A minibinder for a cro/C1-type helix-turn-helix domain

The site on this target, an HTH cro/C1-type domain-containing protein from Cyanobacteriota, poses a mixed chemical problem. Hydrocarbon side chains lie beside charged ones, and helices give way to loops with exposed backbone. A partner has to cover the oily surface without stranding polar groups away from water. All structures and outcomes here are computed, so any effect on binding is a prediction that may be mistaken.

The target sequence is: MKKGHYQSEQLDEGSPLKKFREELDISQEEFARIIGVSSKSVSNWERGVTPATLGISQIKALDRLLRSKGKSISELPDSFGPSKPTGSLSPGE

The starting binder, 71 residues long, is: MKDSFDIEDISVDDLFDFLERLASNGADFKDERIKRLIGAFRALSSGYPASIKDIKELLKEIRELKKEKNS

Backbone model:
Amino acid sequence: MKKGHYQSEQLDEGSPLKKFREELDISQEEFARIIGVSSKSVSNWERGVTPATLGISQIKALDRLLRSKGKSISELPDSFGPSKPTGSLSPGE
Amino acid sequence: MKDSFDIEDISVDDLFDFLERLASNGADFKDERIKRLIGAFRALSSGYPASIKDIKELLKEIRELKKEKNS
């Protein structure tokens, strides 16, 4: 009998990185600090404003984080943001 | 209980060290794949960031090459 749990909020249309980050139970700021980028970069990646790119040190830090959680870098989605941007402030062009 | 760490997943550090040694030791470049992998690694080493997709492809190819050399 499961009536204390509301788990119908599987929003795969959102950010793949956000879903991944929440499974790790870490904030955007903590994730950014661990891999060595700004919190703004992480937010932009999750919102689909910019595609995620990483350098060598960030790749190594990300690998270390994932391995500490029993995951592999090969399990990452090919993009961190949603298929459609969600926070665009560009004029209606 | 099955251990969750007993996998064939080679760490990124280990894969990059493998490529770096190939590049430094004048590895046999008859394999065009080796040439491409070393070039991609050098671009990353010089500070050019890569997309997640490109990173995953690079790591996959390095892993395959290492398995072939270890045959």
């Amino acid at each position: 009998m499961k009536k204390g749990h509301y788990q119908s909020e599987q929003l795969d249309e959102g950010s793949p990185l956000k879903k991944f980050r929440e499974e790790l139970d870490i904030s955007q700021e903590e994730f950014a600090r661990i891999i060595g980028v700004s919190s703004k970069s992480v937010s932009n990646w999750e919102r689909g404003v910019t595609p995620a790119t990483l350098g060598i040190s960030q790749i190594k830090a990300l690998d270390r984080l994932l391995r500490s959680k029993g995951k592999s870098i090969s399990e990452l989605p090919d993009s961190f943001g949603p298929s459609k941007p969600t926070g665009s402030l560009s004029p209606g062009e | 209980m099955k251990d969750s760490f007993d996998i064939e997943d080679i760490s990124v550090d280990d894969l990059f060290d493998f490529l770096e040694r190939l590049a430094s030791n004048g590895a046999d470049f008859k394999d065009e794949r080796i040439k491409r992998l070393i070039g991609a690694f050098r671009a990353l080493s010089s500070g050019y960031p890569a997309s997640i997709k490109d990173i995953k492809e690079l790591l996959k190819e390095i892993r395959e090459l290492k398995k072939e050399k270890n045959s």

In the starting model, the binder's first helix sets V12, D13 and F16 against the target helix bearing I56, I59, K60 and D63, with L44 joining from the second helix. The binder loop containing P49 and A50 runs along target T53 and L54. Its third helix brings I52, K53, I55, K56 and L59 to a surface that includes target L54, I73, L76, D78 and F80. Every change is made in the binder, and each trial is compared with the best design so far, called the parent sequence.

The first trial, D9E+P49T+L59V, is predicted to bind better. Loop residue 9, formerly just grazing target R67, makes a backbone hydrogen bond to it. Where proline only rested on target T53, threonine hydrogen-bonds to it and also lies against L54 and G55. V59 keeps the contact with target I73. The new hydrogen bonds are a plausible source of the gain, though no change is tested alone. All three enter the parent sequence.

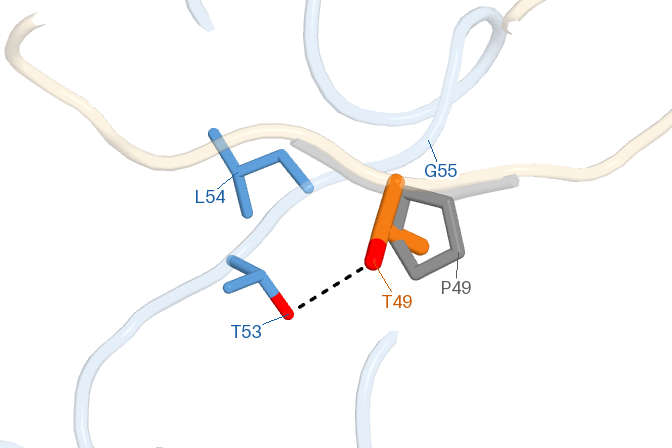
P49T beside target T53, L54 and G55, with the old side chain gray, the new one orange and the target's residues blue. These views use one predicted model apiece and draw its polar contacts as dashes; only those that persist from model to model count as bonds in the text.

L44W+S45W+I55W ranks lower. All three tryptophans reach target I56, and W55 adds a hydrogen bond to the backbone of target L54, but position 44 gives up target I59. More contact need not mean a better fit, and three large rings may crowd this patch.

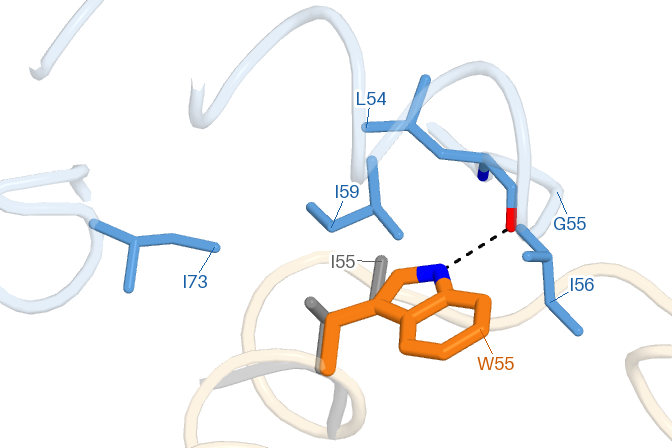
I55W with target L54, G55, I56, I59 and I73.

With V12Q+K53N, computed binding goes down sharply. Valine lay against target D63 and I73 and made a backbone hydrogen bond to D63, whereas glutamine holds no lasting contact. Its binder neighbors S11 and D13 slip off target R67 and K60, and N53 hardly reaches target D78. Binder K56 gains a hydrogen bond to the backbone of target S74, but the first helix appears to have lost its seat.

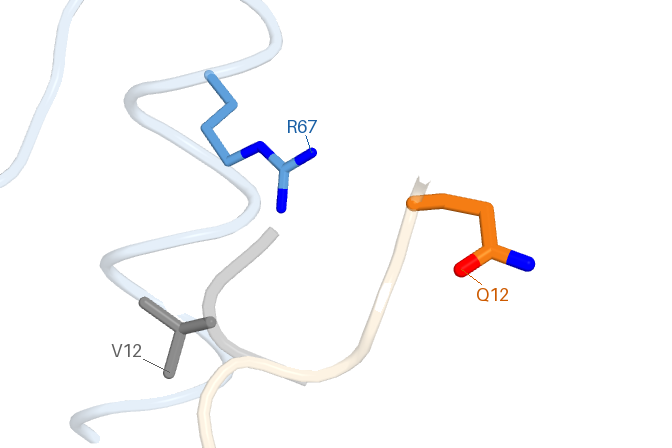
V12Q near target R67, with the old binder laid onto the new pose.

M1S+A50L is expected to enhance affinity. Residue 1 stays clear of the target, and loop residue 50 makes the same backbone hydrogen bond with target L54 as before, so the contacts do not explain the gain. Both changes are carried forward in the parent sequence.

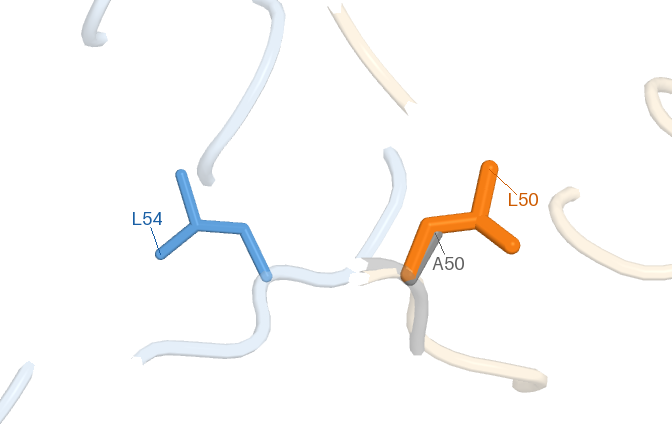
A50L beside target L54.

L44E+I52T+R63L is predicted to bind worse. Glutamate at 44 abandons target I56 and I59, as might be expected of a charge facing hydrocarbon. Isoleucine at 52 spanned target A52, L54, L76, D78 and F80. Threonine packs only against F80, and its hydrogen bonds to the backbone of target P77 and D78 may be a poor exchange. Binder position 63 loses only a glancing contact.

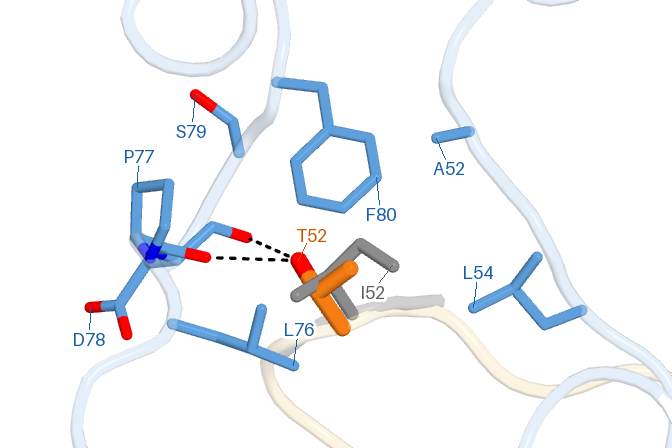
I52T among target A52, L54, L76, P77, D78, S79 and F80.

I10L+F16M+I52E ranks far lower. The binder can no longer be placed reliably on the target, so the new contacts are unknown. I10 was marginal, but F16 covered target I56, I59 and K60, and I52 filled a largely nonpolar recess. Disturbing both at once is the likely difficulty.

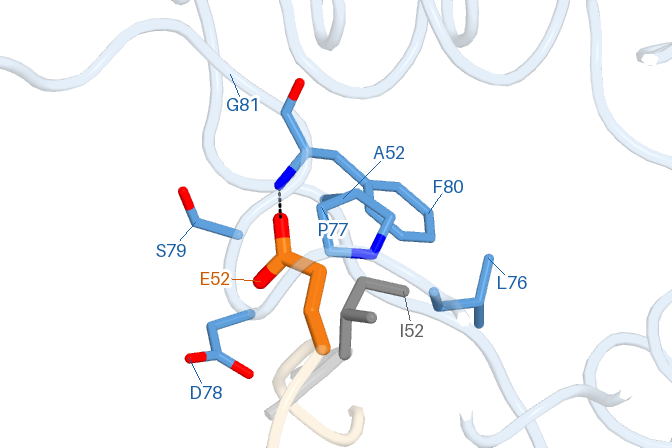
I52E with target A52, L76, P77, D78, S79, F80 and G81.

F16Y+L44M+S45N is expected to reduce affinity. Tyrosine and methionine both keep target I56 but lose I59, while N45 loses the slight touch that serine had on I56. Even these conservative replacements seem to leave the target's isoleucine pair less well covered.

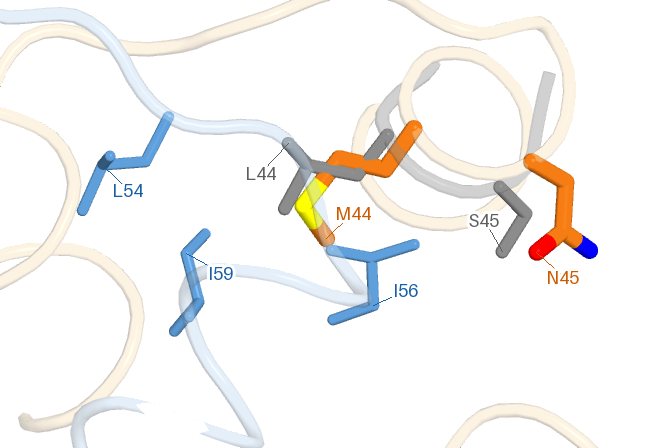
L44M and S45N near target L54, I56 and I59.

D13E+L65V is predicted to be harmless. Aspartate formed salt bridges with target K60 and R64, and the longer glutamate keeps neither, while position 65 is out of contact either way. The bridges may be worth little because water competes well for exposed charges. A tie leaves the parent sequence in place.

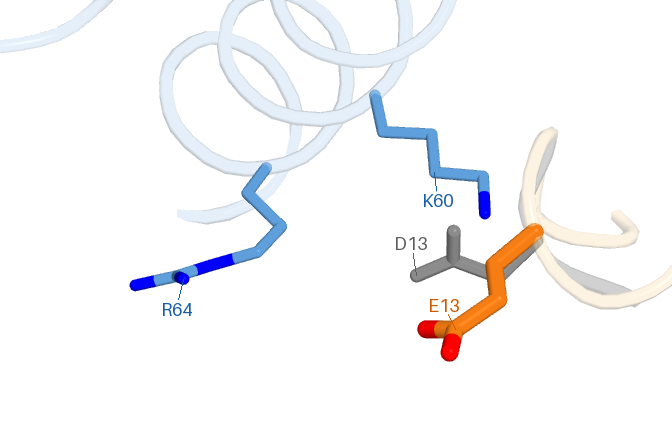
D13E opposite target K60 and R64.

Computed binding falls steeply with L50I+I52E. I50 preserves the backbone bond to target L54 and adds contact with I59. E52 finds hydrogen bonds to the backbone of target A52 and F80, but leaves L54, L76 and D78. Both designs carrying I52E fare very poorly, which suggests that a carboxylate cannot replace hydrocarbon in this recess.

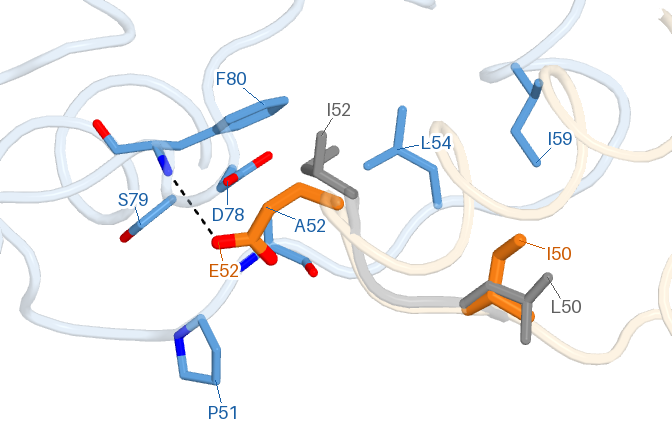
I52E and L50I with target P51, A52, L54, I59, D78, S79 and F80.

E9S+S51T ranks about level with the parent sequence. Serine retains the backbone hydrogen bond to target R67 but drops glutamate's bond to target S72, which therefore looks dispensable. Position 51 only brushes target A52 and T53 in either form.

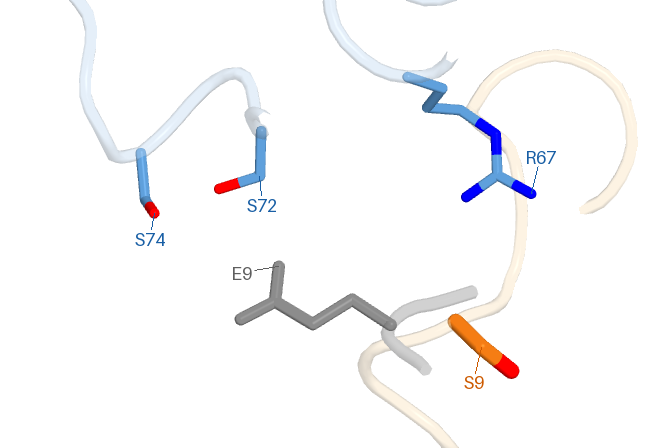
E9S near target R67, S72 and S74.

V12P+F16I+I55L is predicted to bind much worse. Proline touches target I59 and D63, but the backbone hydrogen bond to D63 is gone, consistent with proline having no amide hydrogen to donate. Binder I16 reaches only I56 of the target residues that phenylalanine covered, and L55 trades target L54 for I73. The losses on the first helix are the likelier cause.

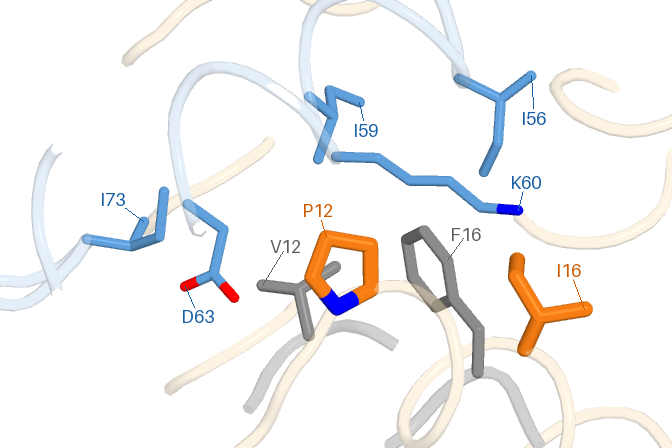
V12P and F16I with target I56, I59, K60, D63 and I73.

E9K+F41Y+L50Y leaves computed binding essentially unchanged. Lysine loses the hydrogen bonds to target R67 and S72, Y41 in the second helix settles against target I56, and Y50 keeps the backbone bond with target L54. Either these effects are small or they offset one another.

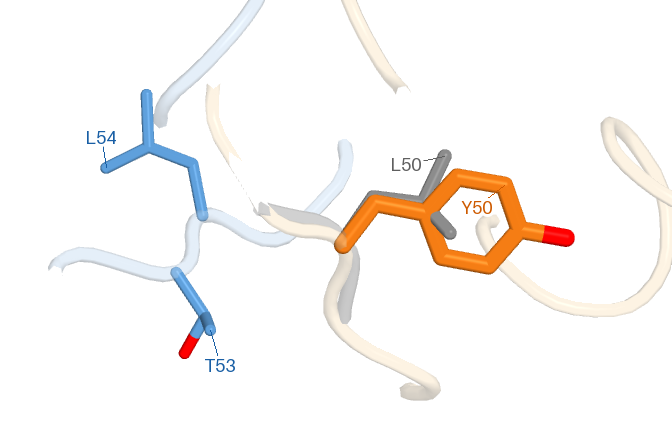
L50Y beside target T53 and L54.

V12G+K56I is predicted to be very harmful. Glycine loses the contact and hydrogen bond with target D63, and binder E9 and S11 come away from target R67. Isoleucine at 56 still lies against target S74 and L76, but lacks the amino group that bonded to the L76 backbone and paired with D78. Either loss could account for much of the decline.

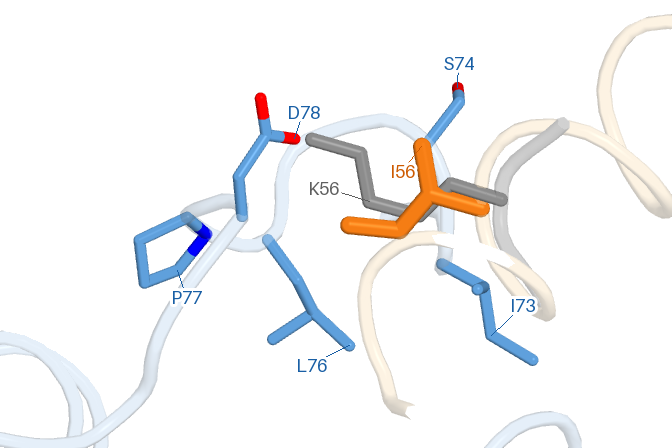
K56I with target I73, S74, L76, P77 and D78.

V12M+D13E+L50S ranks lower. Methionine keeps the backbone bond to target D63 and extends to I59 and I73, while binder V59 loses I73, perhaps displaced. E13 has only a faint hold on target K60 and R64, and S50 keeps its backbone bond. Since D13E was tolerated earlier, suspicion falls on the longer residue at 12 or the loss of leucine at 50.

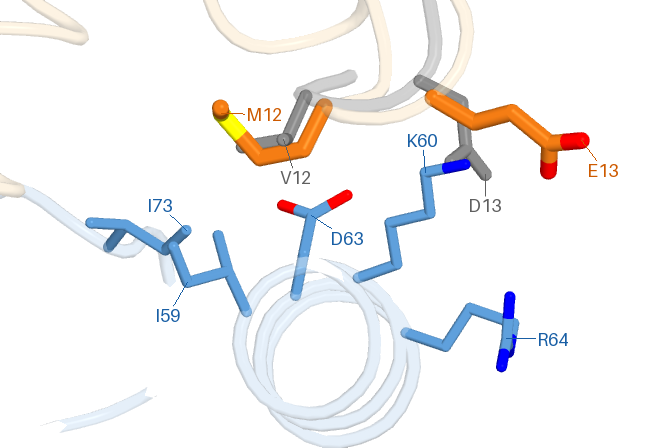
V12M and D13E against target I59, K60, D63, R64 and I73.

For I10W+S11H+L50F, expected affinity stays about the same. H11 adds a hydrogen bond to target R67, which W10 merely skims, and F50 maintains the backbone bond with target L54. Binder E9 and V59 lose target S72 and I73, respectively. These loop positions seem to accept large rings without net benefit.

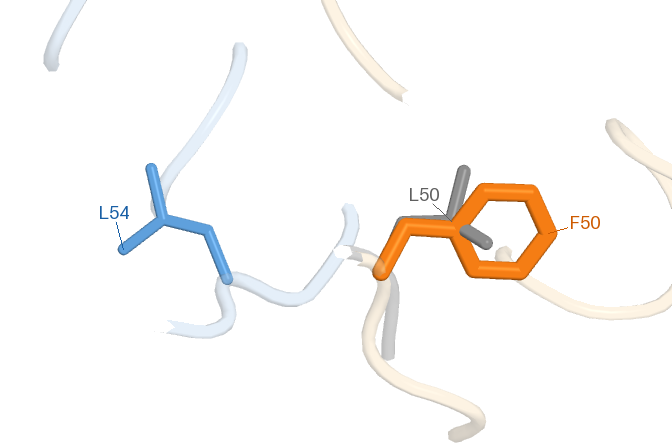
L50F beside target L54.

L50Y+I55M is also predicted to be harmless. Y50 again keeps the backbone bond. Methionine holds target I59 and exchanges L54 for I73, which binder V59 gives up. A flexible nonpolar chain at 55 apparently serves about as well as isoleucine.

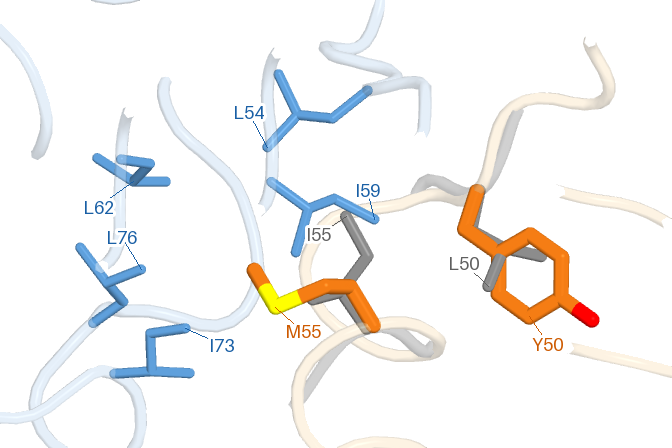
I55M and L50Y with target L54, I59, L62, I73 and L76.

F16D+S45V is expected to reduce affinity greatly. Neither new residue holds the target, and the binder shifts: its D6 pairs with target R67 in place of the contacts from E9 and S11, and its I7 meets target I59 and D63. Because S45 contributed little contact, replacing the ring over the target's isoleucines with a small charged group is the probable cause.

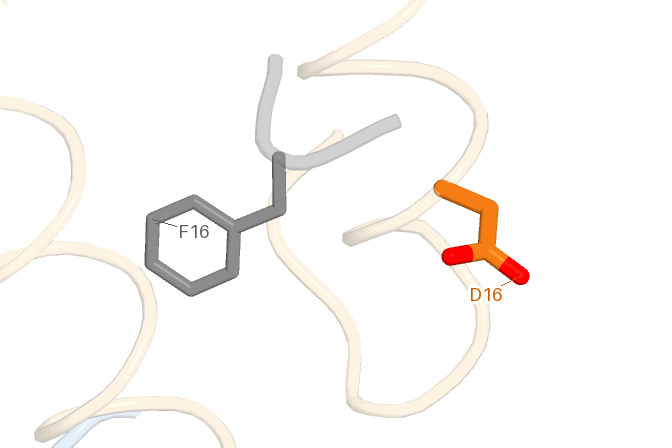
F16D, with the old binder laid onto the new pose and no target residue close enough to be drawn.

Computed binding goes down with F16T+I52L. Threonine keeps only target K60, leaving I56 and I59, although binder V12 now reaches I59. Leucine at 52 lies toward target D78, S79 and F80 and away from A52, L54 and L76. Shape may thus matter here as well as nonpolar character, but the two effects cannot be separated.

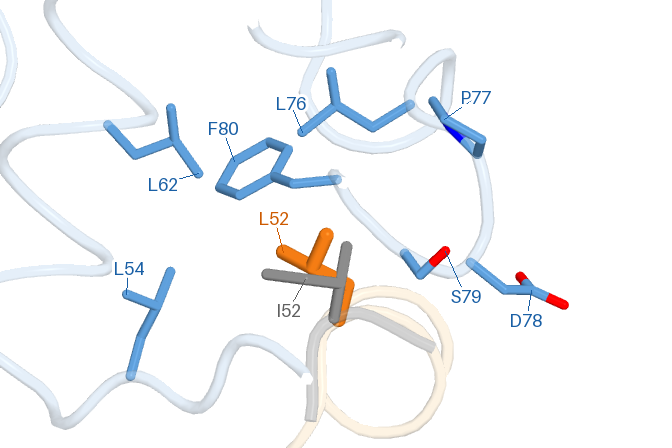
I52L with target L54, L62, L76, P77, D78, S79 and F80.

E9S+V59I makes no appreciable difference to the ranking. Serine now makes neither hydrogen bond to target R67 or S72, and the binder's new isoleucine has no steady contact with target I73. Both positions appear peripheral.

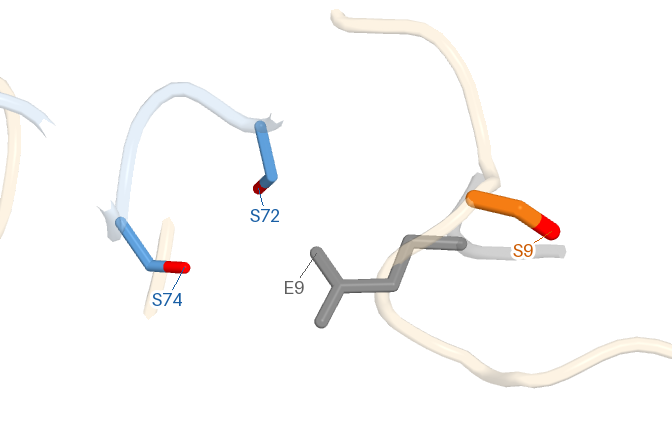
E9S near target S72 and S74.

The best design overall is the parent sequence from the fourth trial, carrying M1S+D9E+P49T+A50L+L59V. It is predicted to bind better than the start, with a confidently modelled interface.

Its sequence is: SKDSFDIEEISVDDLFDFLERLASNGADFKDERIKRLIGAFRALSSGYTLSIKDIKELVKEIRELKKEKNS

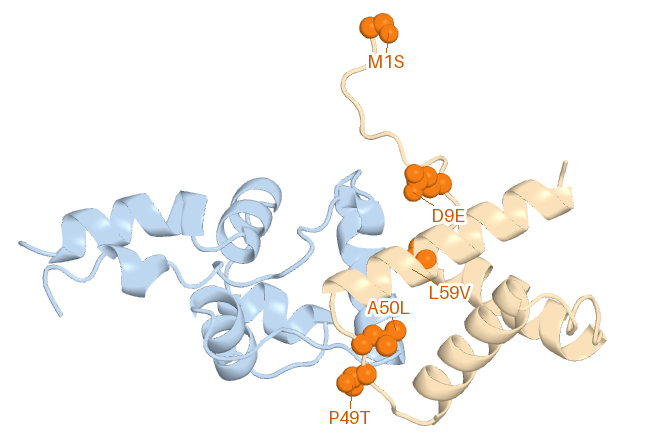
The final complex, with the target pale blue, the binder pale orange and the side chains that differ from the start as orange spheres.

The predictions favor a binder that covers two nonpolar patches with well-fitted side chains: F16 and L44 over target I56 and I59, and I52 in the recess formed by target L54, L76 and F80. Position 55 suits a medium-sized nonpolar residue between them. Position 12 appears to need a compact side chain such as valine and a backbone free to hydrogen-bond with target D63. At the polar margins, the favored design has K56 reaching target D78 and the L76 backbone, T49 along the target's T53 loop, and a backbone bond from residue 50 to target L54, which persists with varied side chains.

Binder positions 9 to 11, 13, 51 and 59 look more forgiving. Although the changes were tested only in combination, the predictions argue against charged or small polar residues at 16, 44 and 52, against glycine, proline or glutamine at 12, and against crowding the target's isoleucines with tryptophans.